The binder covers a patch of lactoylglutathione lyase where strands bearing phenylalanines and leucines lead into a loop carrying a glutamate and a tryptophan.

Target sequence: MSETQGYVFNHTMLRIKDPEASNKFYQDVLGMSLVRKLDFEEWKFSLYFLAYLEEGEKVPSEEKANAAYTFGRQSVLELTHNWGTEKEDGAVYHDGNSDPRGFGHICVSVPDIKKACERFEKLGVEFQKKLGEGGMKNIAFIKDPDNYWIEIVQKDLM

Starting design, a helical minibinder of 84 residues: NRLLREAFRLLREVRRGSEDESDEEFVKRMMAARRIVRRAAERLPDSEESRRELKKAQRIEQDLMQNRGPSQIRAELAEYERRQ

Co-folded model of the target and the binder:
């Protein structure tokens, strides 16, 4: 519709317990890039904005241009760290997949799901559902450090 | 503690703030609440109850900042700090 022309699904936000663990997972295991980081010392929290970059894509370094870039593109993941949660025992955040249920998962599409899942296994990534298990044979679910579910799909396998 | 009750009252008022509240006014209210919470922390006994209440106030402050759009108000926050 013309009234929504130019709308963009910009980001999803996840609260994270331990930014070291989560950033390692999303950047090293899933290969995302950090495009923006904000620290609010007075209120003791940090925001991390991550995205998949296309070959040759440039992330502006100037503050205003970086904000316009980060909030103007599709497919950004925001990680919110309230300082101190990394020192708490056990899980800090509910992942939405037990009662009462809510948010379910995010999804990452990969070009070769068999190869991706083999790599995840080698890296010791925890699976909620391995490829080939259950009724949905062509998808997998992995878990991040906060037990949030990440659906892994290959678009041409439906 | 009276200071903590005052801080919680101010934070509830910020939460109920209208859509007409400018980013400048929001920052001023949040900084005012922040100062009261700091004063309470200086005066409260070091006890489990005091630590819980101060942590609760901090979480409310974090929620309010995050819900307002911290990226959006970053320039206003920097300007507020310059004026101090």
């Amino acid at each position: 519709m013309s009234e929504t022309q130019g709308y963009v699904f910009n980001h999803t936000m996840l609260r994270i317990k331990d930014p070291e663990a989560s950033n390692k997972f999303y950047q090293d295991v899933l290969g995302m890039s950090l495009v923006r980081k904000l620290d609010f010392e007075e209120w003791k929290f940090s925001l991390y904005f991550l995205a998949y970059l296309e070959e040759g894509e440039k992330v502006p370094s100037e503050e205003k241009a970086n904000a316009a870039y980060t909030f103007g593109r599709q497919s950004v993941l925001e990680l919110t760290h309230n300082w101190g949660t990394e020192k708490e025992d056990g899980a800090v955040y509910h992942d939405g997949n037990s009662d009462p249920r809510g948010f379910g998962h995010i999804c990452v599409s990969v070009p070769d799901i068999k190869k991706a899942c083999e790599r995840f296994e080698k890296l010791g990534v925890e699976f909620q559902k391995k490829l080939g298990e259950g009724g949905m044979k062509n998808i997998a679910f992995i878990k991040d450090p906060d037990n949030y579910w990440i659906e892994i799909v290959q678009k041409d396998l439906m | 503690n009276r200071l903590l009750r005052e801080a919680f009252r101010l934070l509830r008022e910020v939460r109920r703030g209208s859509e007409d509240e400018s980013d400048e006014e929001f920052v001023k209210r949040m900084m005012a609440a922040r100062r009261i919470v700091r004063r309470a922390a200086e005066r409260l006994p070091d006890s489990e109850e005091s630590r819980r209440e101060l942590k609760k106030a901090q979480r409310i402050e974090q929620d309010l900042m995050q819900n307002r759009g911290p990226s959006q108000i970053r320039a206003e926050l920097a300007e507020y700090e310059r004026r101090q």

All structures here are predictions, and each verdict on binding comes from scoring their interfaces rather than from measurement. Each mutant is built on and compared with the baseline, the best design so far. Replacements are always in the binder, and the residues they touch belong to the target.

E61S/E81K alters Glu61, which rests against target Trp43, and Glu81, which has no lasting contact. The mutant ranks higher and becomes the baseline. Ser61 only grazes Trp43, while Lys81 takes over from binder Arg38 as the salt-bridge partner of target Glu42. Removing negative charge near that glutamate plausibly helps, though neither replacement is tested alone.

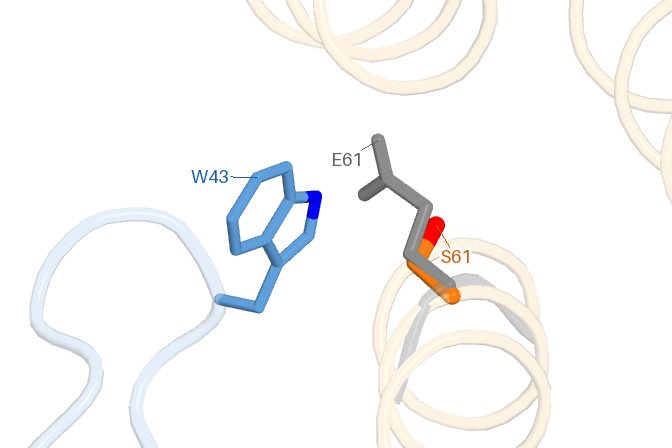
E61S beside target Trp43, with the old side chain gray, the new one orange and target residues blue. Throughout, dashed lines are the polar contacts of just the one model drawn; the text counts only contacts that most of the models share.

M31F/M65L changes Met31, lying against target Glu42 and Trp43, and Met65, spanning the aromatic cluster of Phe40, Trp43 and Phe45. The ranking is essentially unchanged, so the baseline stays. Phe31 keeps only Trp43 and Leu65 misses Phe40, but binder Arg34 now reaches Trp43, perhaps compensating.

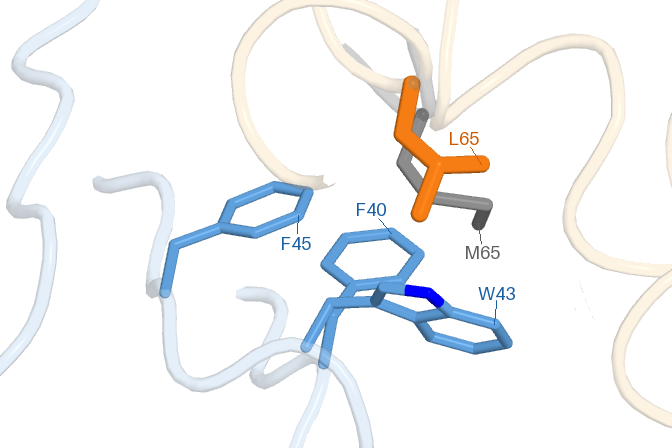
M65L among target Phe40, Trp43 and Phe45.

Gln66 touches target Phe45 and hydrogen-bonds to Asn82, while Leu77 meets Phe40 and Trp43. Replacing them through Q66K/L77I is expected to hurt. Ile77 keeps both partners, and Lys66 gains Leu47 and a salt bridge to Glu78. These gains may not repay the lost Asn82 bond and binder Met65's separation from Phe40.

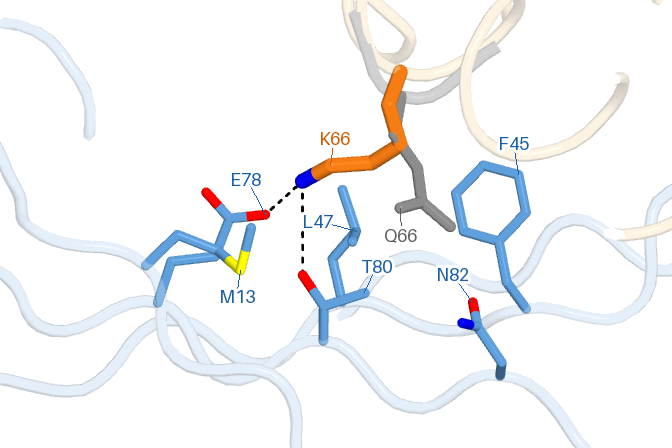
Q66K with target Phe45, Leu47, Glu78 and Asn82.

S61D/Q62N replaces Ser61, at the edge of target Trp43, and Gln62, which hydrogen-bonds to the backbone of Trp43 and Lys44 and touches Phe45 and Asn82. The calculation strongly disfavors it. No reliable pose emerges; a shortened amide and restored negative charge are both possible causes.

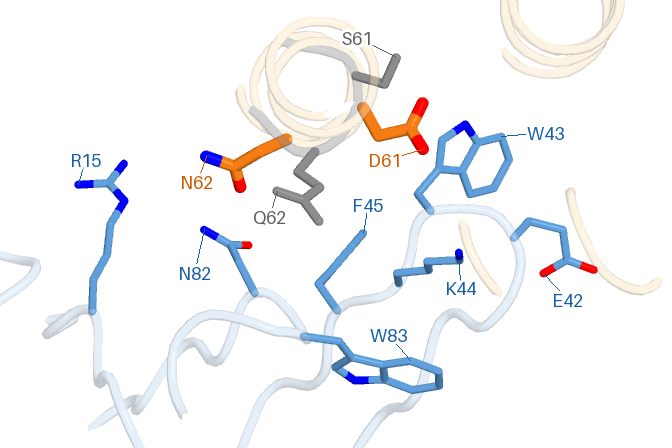
S61D/Q62N laid onto the baseline pose near target Trp43, Lys44, Phe45 and Asn82.

M31F/P70A changes Met31, against target Glu42 and Trp43, and Pro70, which meets Phe40, Phe45 and Leu47 from the fourth helix. Superior by the score, this mutant is carried forward. Phe31 retains both partners, Ala70 gives up Leu47, and binder Met65 loses Phe40. The contacts do not explain the gain.

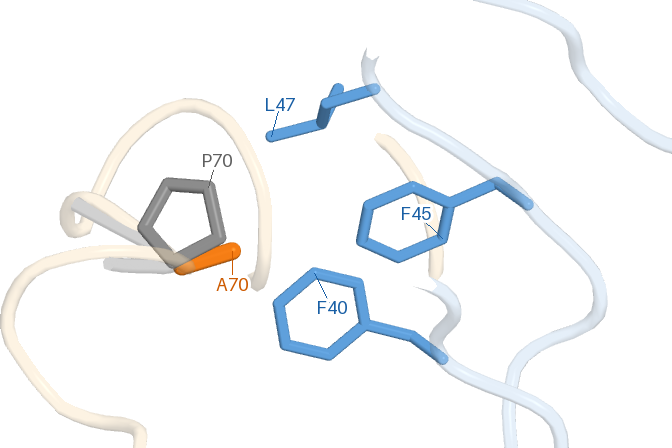
P70A against target Phe40, Phe45 and Leu47.

R74A/L77V shortens two fourth-helix side chains. Arg74 touches target Leu38 and forms a salt bridge with Glu63, but sits near Arg36; Leu77 meets Phe40 and Trp43. The calculation favors the pair, which joins the baseline. Ala74 contacts Leu38 and Phe40, Val77 keeps Trp43, and binder Met65 regains Phe40. Relief of arginine repulsion and a closer fit around Phe40 could both contribute.

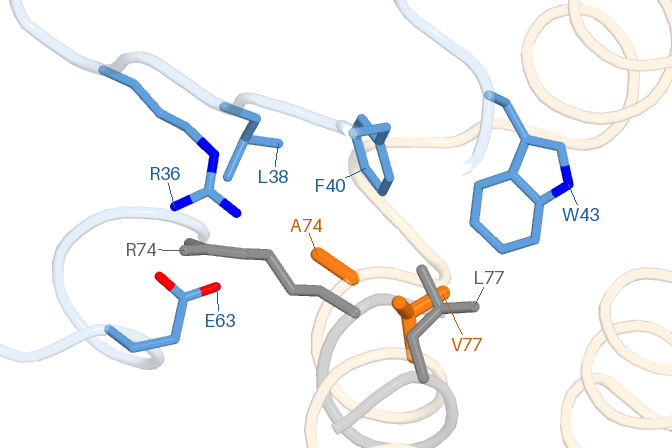
R74A/L77V with target Arg36, Leu38, Phe40, Trp43 and Glu63.

In S71H/R83Q, the outgoing serine hydrogen-bonds to target Arg36 and touches target Phe71, whereas Arg83 has no steady partner. The mutant ranks lower. His71 adds Phe49 but drops the Arg36 bond, and Gln83 stays out of contact. That hydrogen bond may be worth more than extra aromatic packing.

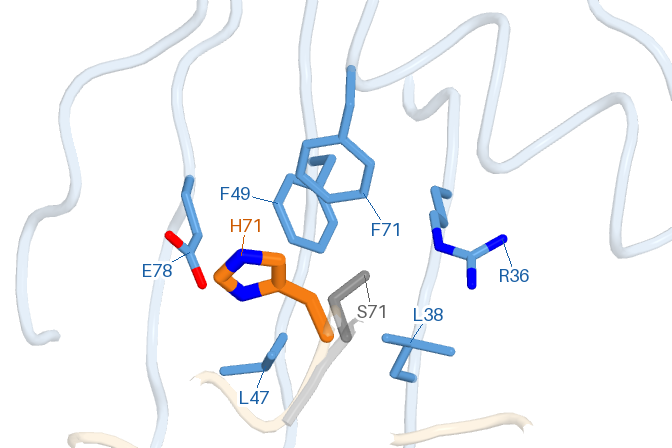
S71H near target Arg36, Phe49 and Phe71.

F31V/M65H exchanges Phe31, on target Glu42 and Trp43, and Met65, in the aromatic cluster. It is far inferior by the score and cannot be placed with confidence. Valine may cover too little of the loop, and polar histidine may suit the cluster poorly.

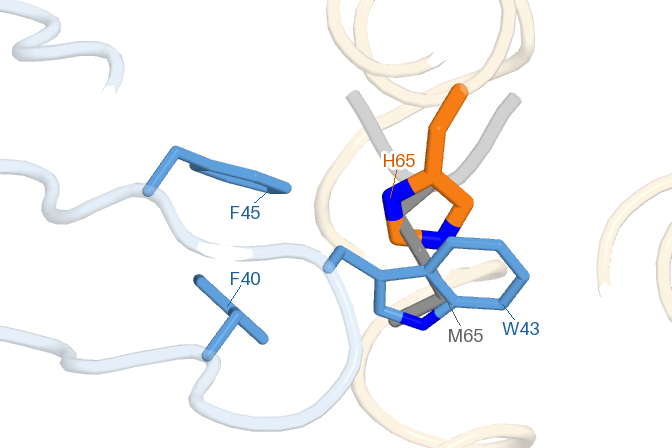
M65H with target Phe40, Trp43 and Phe45.

R34K/S71H replaces two hydrogen-bonding residues: Arg34, linked to the backbone of target Glu42, and Ser71, linked to Arg36. The calculation disfavors this combination. Lys34 still touches Glu42 and His71 still touches target Phe71, but both bonds disappear, which probably accounts for the decline.

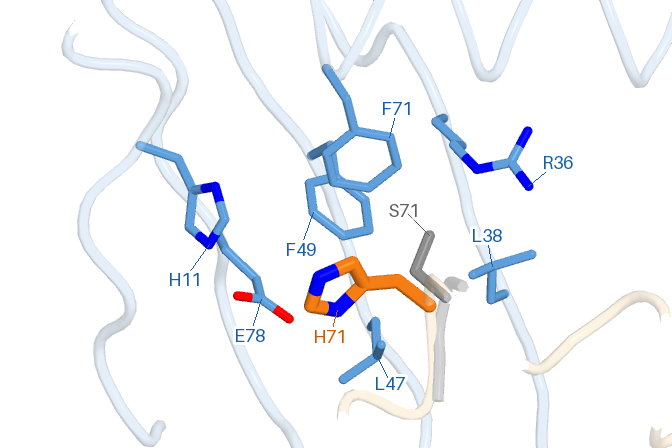
S71H amid target Arg36, Leu38, Phe49 and Phe71.

Binder Met30 and Val77 both lean on target Trp43, and M30Y/V77Y turns both into tyrosine. The mutant ranks far lower. Without a trustworthy pose the reason is uncertain, but the large rings could crowd the tryptophan.

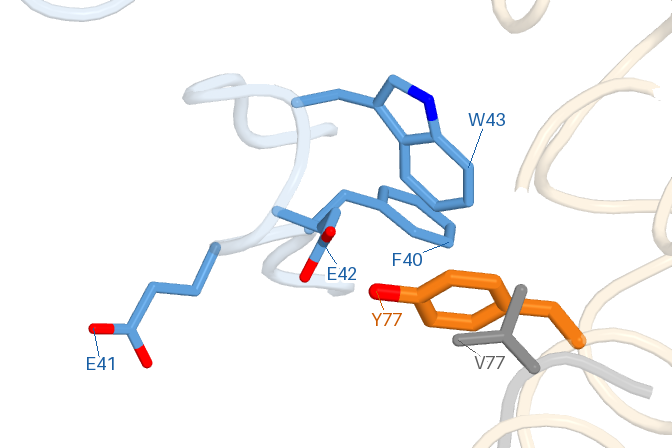
V77Y beside target Phe40, Glu42 and Trp43.

M65V/Q66N trims Met65, in the aromatic cluster, and Gln66, at target Phe45 and Asn82. It is expected to hurt badly. Val65 keeps its partners, but Asn66 loses the Asn82 bond and merely brushes Phe45 and Leu47. The fourth helix also sheds contacts with target Leu38, Phe45 and Phe71, suggesting that the shorter side chains unsettle the wider fit.

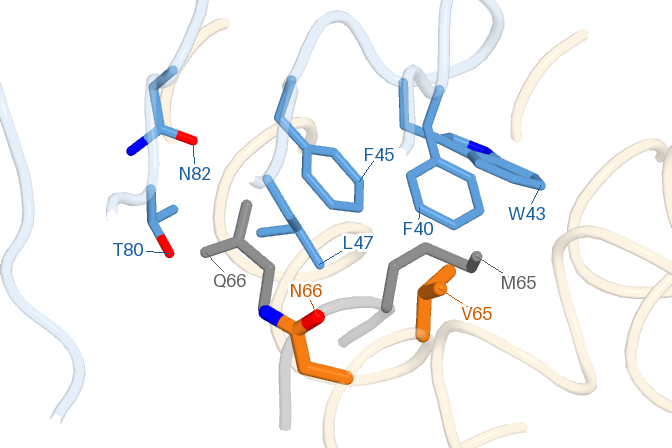
M65V/Q66N with target Phe40, Trp43, Phe45 and Asn82.

F31M/A70Y changes Phe31, on target Glu42 and Trp43, and Ala70, on Phe40 and Phe45. By the score, the result is much inferior. Met31 keeps the same partners, whereas Tyr70 moves to target Leu47, Phe49 and Phe71 and hydrogen-bonds to Glu78. Binder Gln58, Ser71 and Ala74 all lose contacts, so the tyrosine may be propping the surfaces apart.

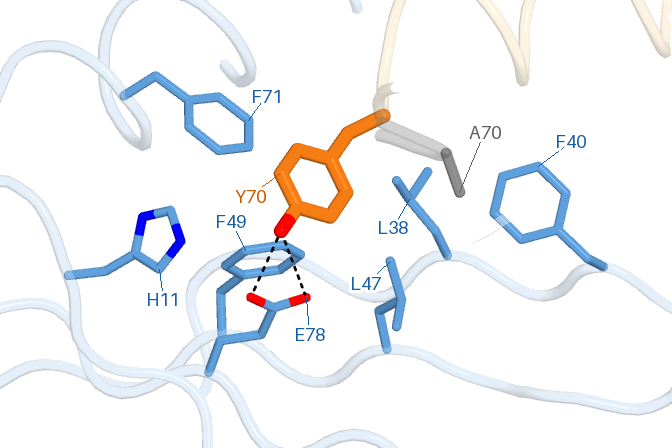
A70Y among target Leu47, Phe49, Phe71 and Glu78.

F31R/Q66N replaces the ring against target Glu42 and Trp43 and the glutamine bonded to Asn82. This mutant is heavily disfavored. The pose shifts, and although binder Arg31 and Arg34 form salt bridges with Glu42, Asn66 lacks the hydrogen bond, Gln62 leaves Phe45 and Met65 leaves Phe40. Added charge pairing apparently cannot substitute for the third helix's fit.

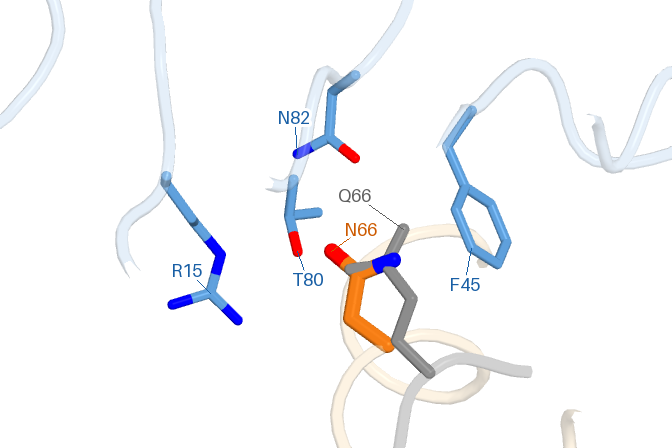
Q66N near target Arg15, Phe45, Thr80 and Asn82.

Q66I/A70L puts branched hydrophobic residues in place of Gln66, at target Phe45 and Asn82, and Ala70, at Phe40 and Phe45. It ranks far below the baseline, with no dependable pose. Isoleucine's side chain cannot hydrogen-bond, and leucine may be too bulky for position 70.

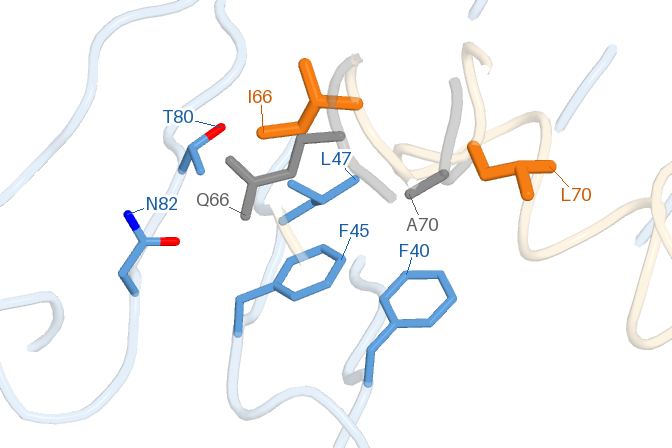
Q66I/A70L laid onto the baseline pose near target Phe40, Phe45 and Asn82.

F31N/M65F alters Phe31, on target Glu42 and Trp43, and Met65, across the aromatic cluster. The pair is expected to hurt greatly. Asn31 scarcely reaches Trp43 and Phe65 misses Phe40, while binder Arg34 loses its backbone bond and Val77 leaves Trp43. A looser grip on the loop is the likely cause.

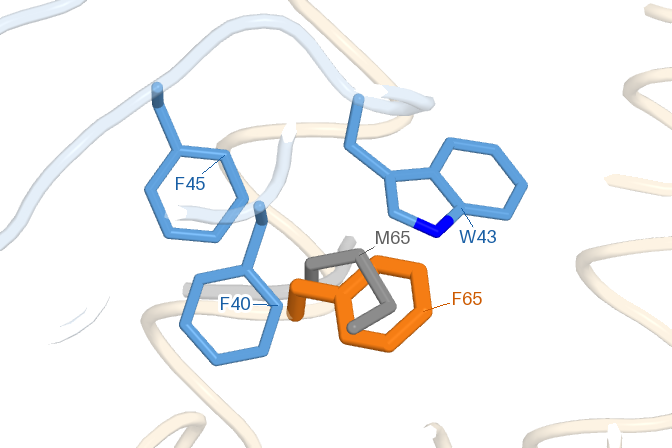
M65F against target Phe40, Trp43 and Phe45.

Q62N/A74L changes Gln62, bonded to the backbone of target Trp43 and Lys44, and Ala74, against Leu38 and Phe40. The calculation disfavors it sharply. Asn62 trades the Lys44 bond for one to Asn82, Leu74 trades Leu38 for Glu63, and binder Gln58 gains a bond to Trp43's backbone. Shorter reach at 62 or crowding at 74 may outweigh those gains.

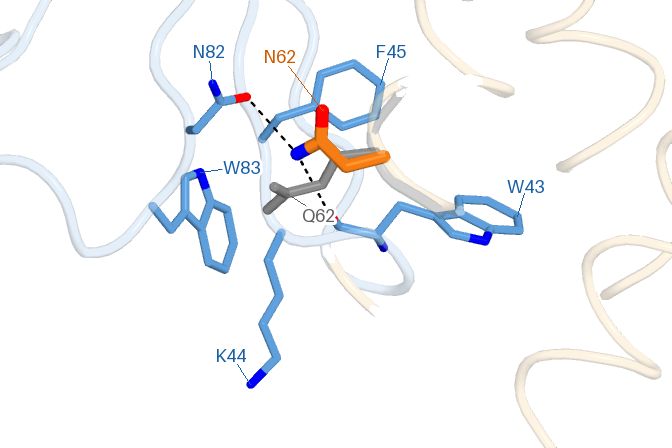
Q62N beside target Trp43, Lys44, Phe45 and Asn82.

M30V/A70E replaces Met30, on target Trp43, and Ala70, on Phe40 and Phe45. It ranks much lower and yields no convincing pose. Burying a carboxylate among phenylalanines is probably costly, and valine may fall short of Trp43.

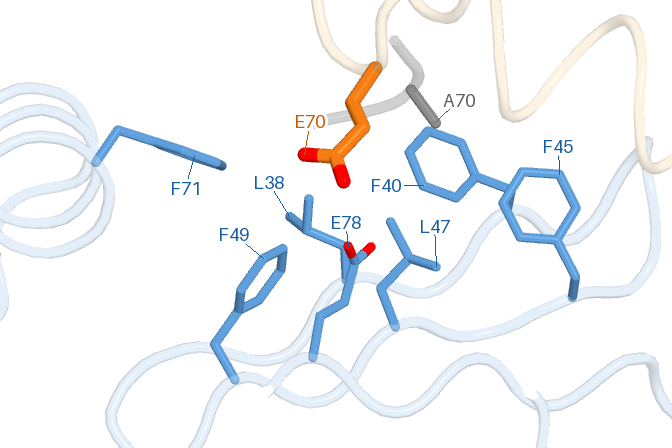
A70E with target Phe40, Phe45, Leu47 and Glu78.

R34K/Q58G changes Arg34, bonded to target Glu42's backbone, and Gln58, resting on Lys44. The mutant is inferior by the score. Lys34 again touches Glu42 without the hydrogen bond, and Gly58 has no steady contact. Either loss could matter, as could glycine's tendency to weaken helices.

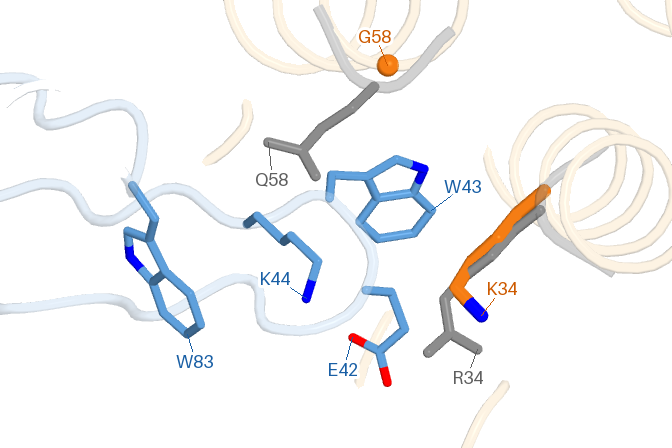
R34K/Q58G near target Glu42, Trp43 and Lys44.

The best design overall carries M31F/E61S/P70A/R74A/L77V/E81K. It ranks far higher than the start, and its interface is predicted with confidence.

Its sequence: NRLLREAFRLLREVRRGSEDESDEEFVKRMFAARRIVRRAAERLPDSEESRRELKKAQRISQDLMQNRGASQIAAEVAEYKRRQ

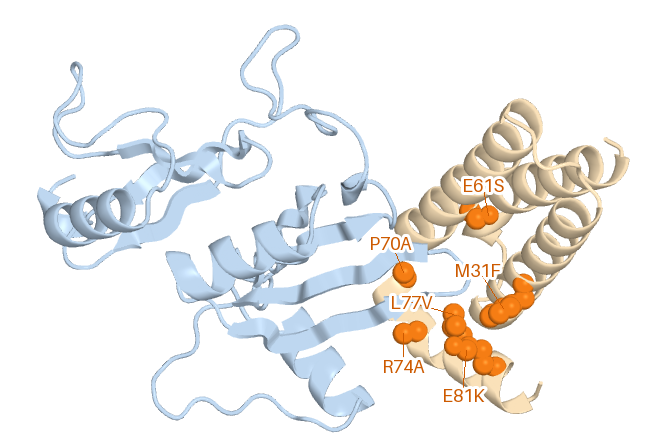
The final complex, with the target pale blue, the binder pale orange and side chains that differ from the start as orange spheres.

The predictions favor a binder that surrounds target Trp43 with hydrophobic side chains, here Met30, Phe31 and Val77, and extends a flexible Met65 across Phe40, Trp43 and Phe45. Leucine at 65 appears tolerable. Small residues are preferred at binder positions 70 and 74, where the fourth helix meets the strands.

Around this core, the favored polar links join binder Arg34 to target Glu42's backbone, Gln62 to the backbone of Trp43 and Lys44, Gln66 to Asn82, Ser71 to Arg36, and Lys81 to Glu42's carboxylate. Because the replacements come in pairs, these individual preferences remain inferences. The calculations argue against shortening either glutamine, adding bulk at 70 or 74, placing polar residues in the aromatic cluster, and surrendering those hydrogen bonds for new salt bridges or ring contacts.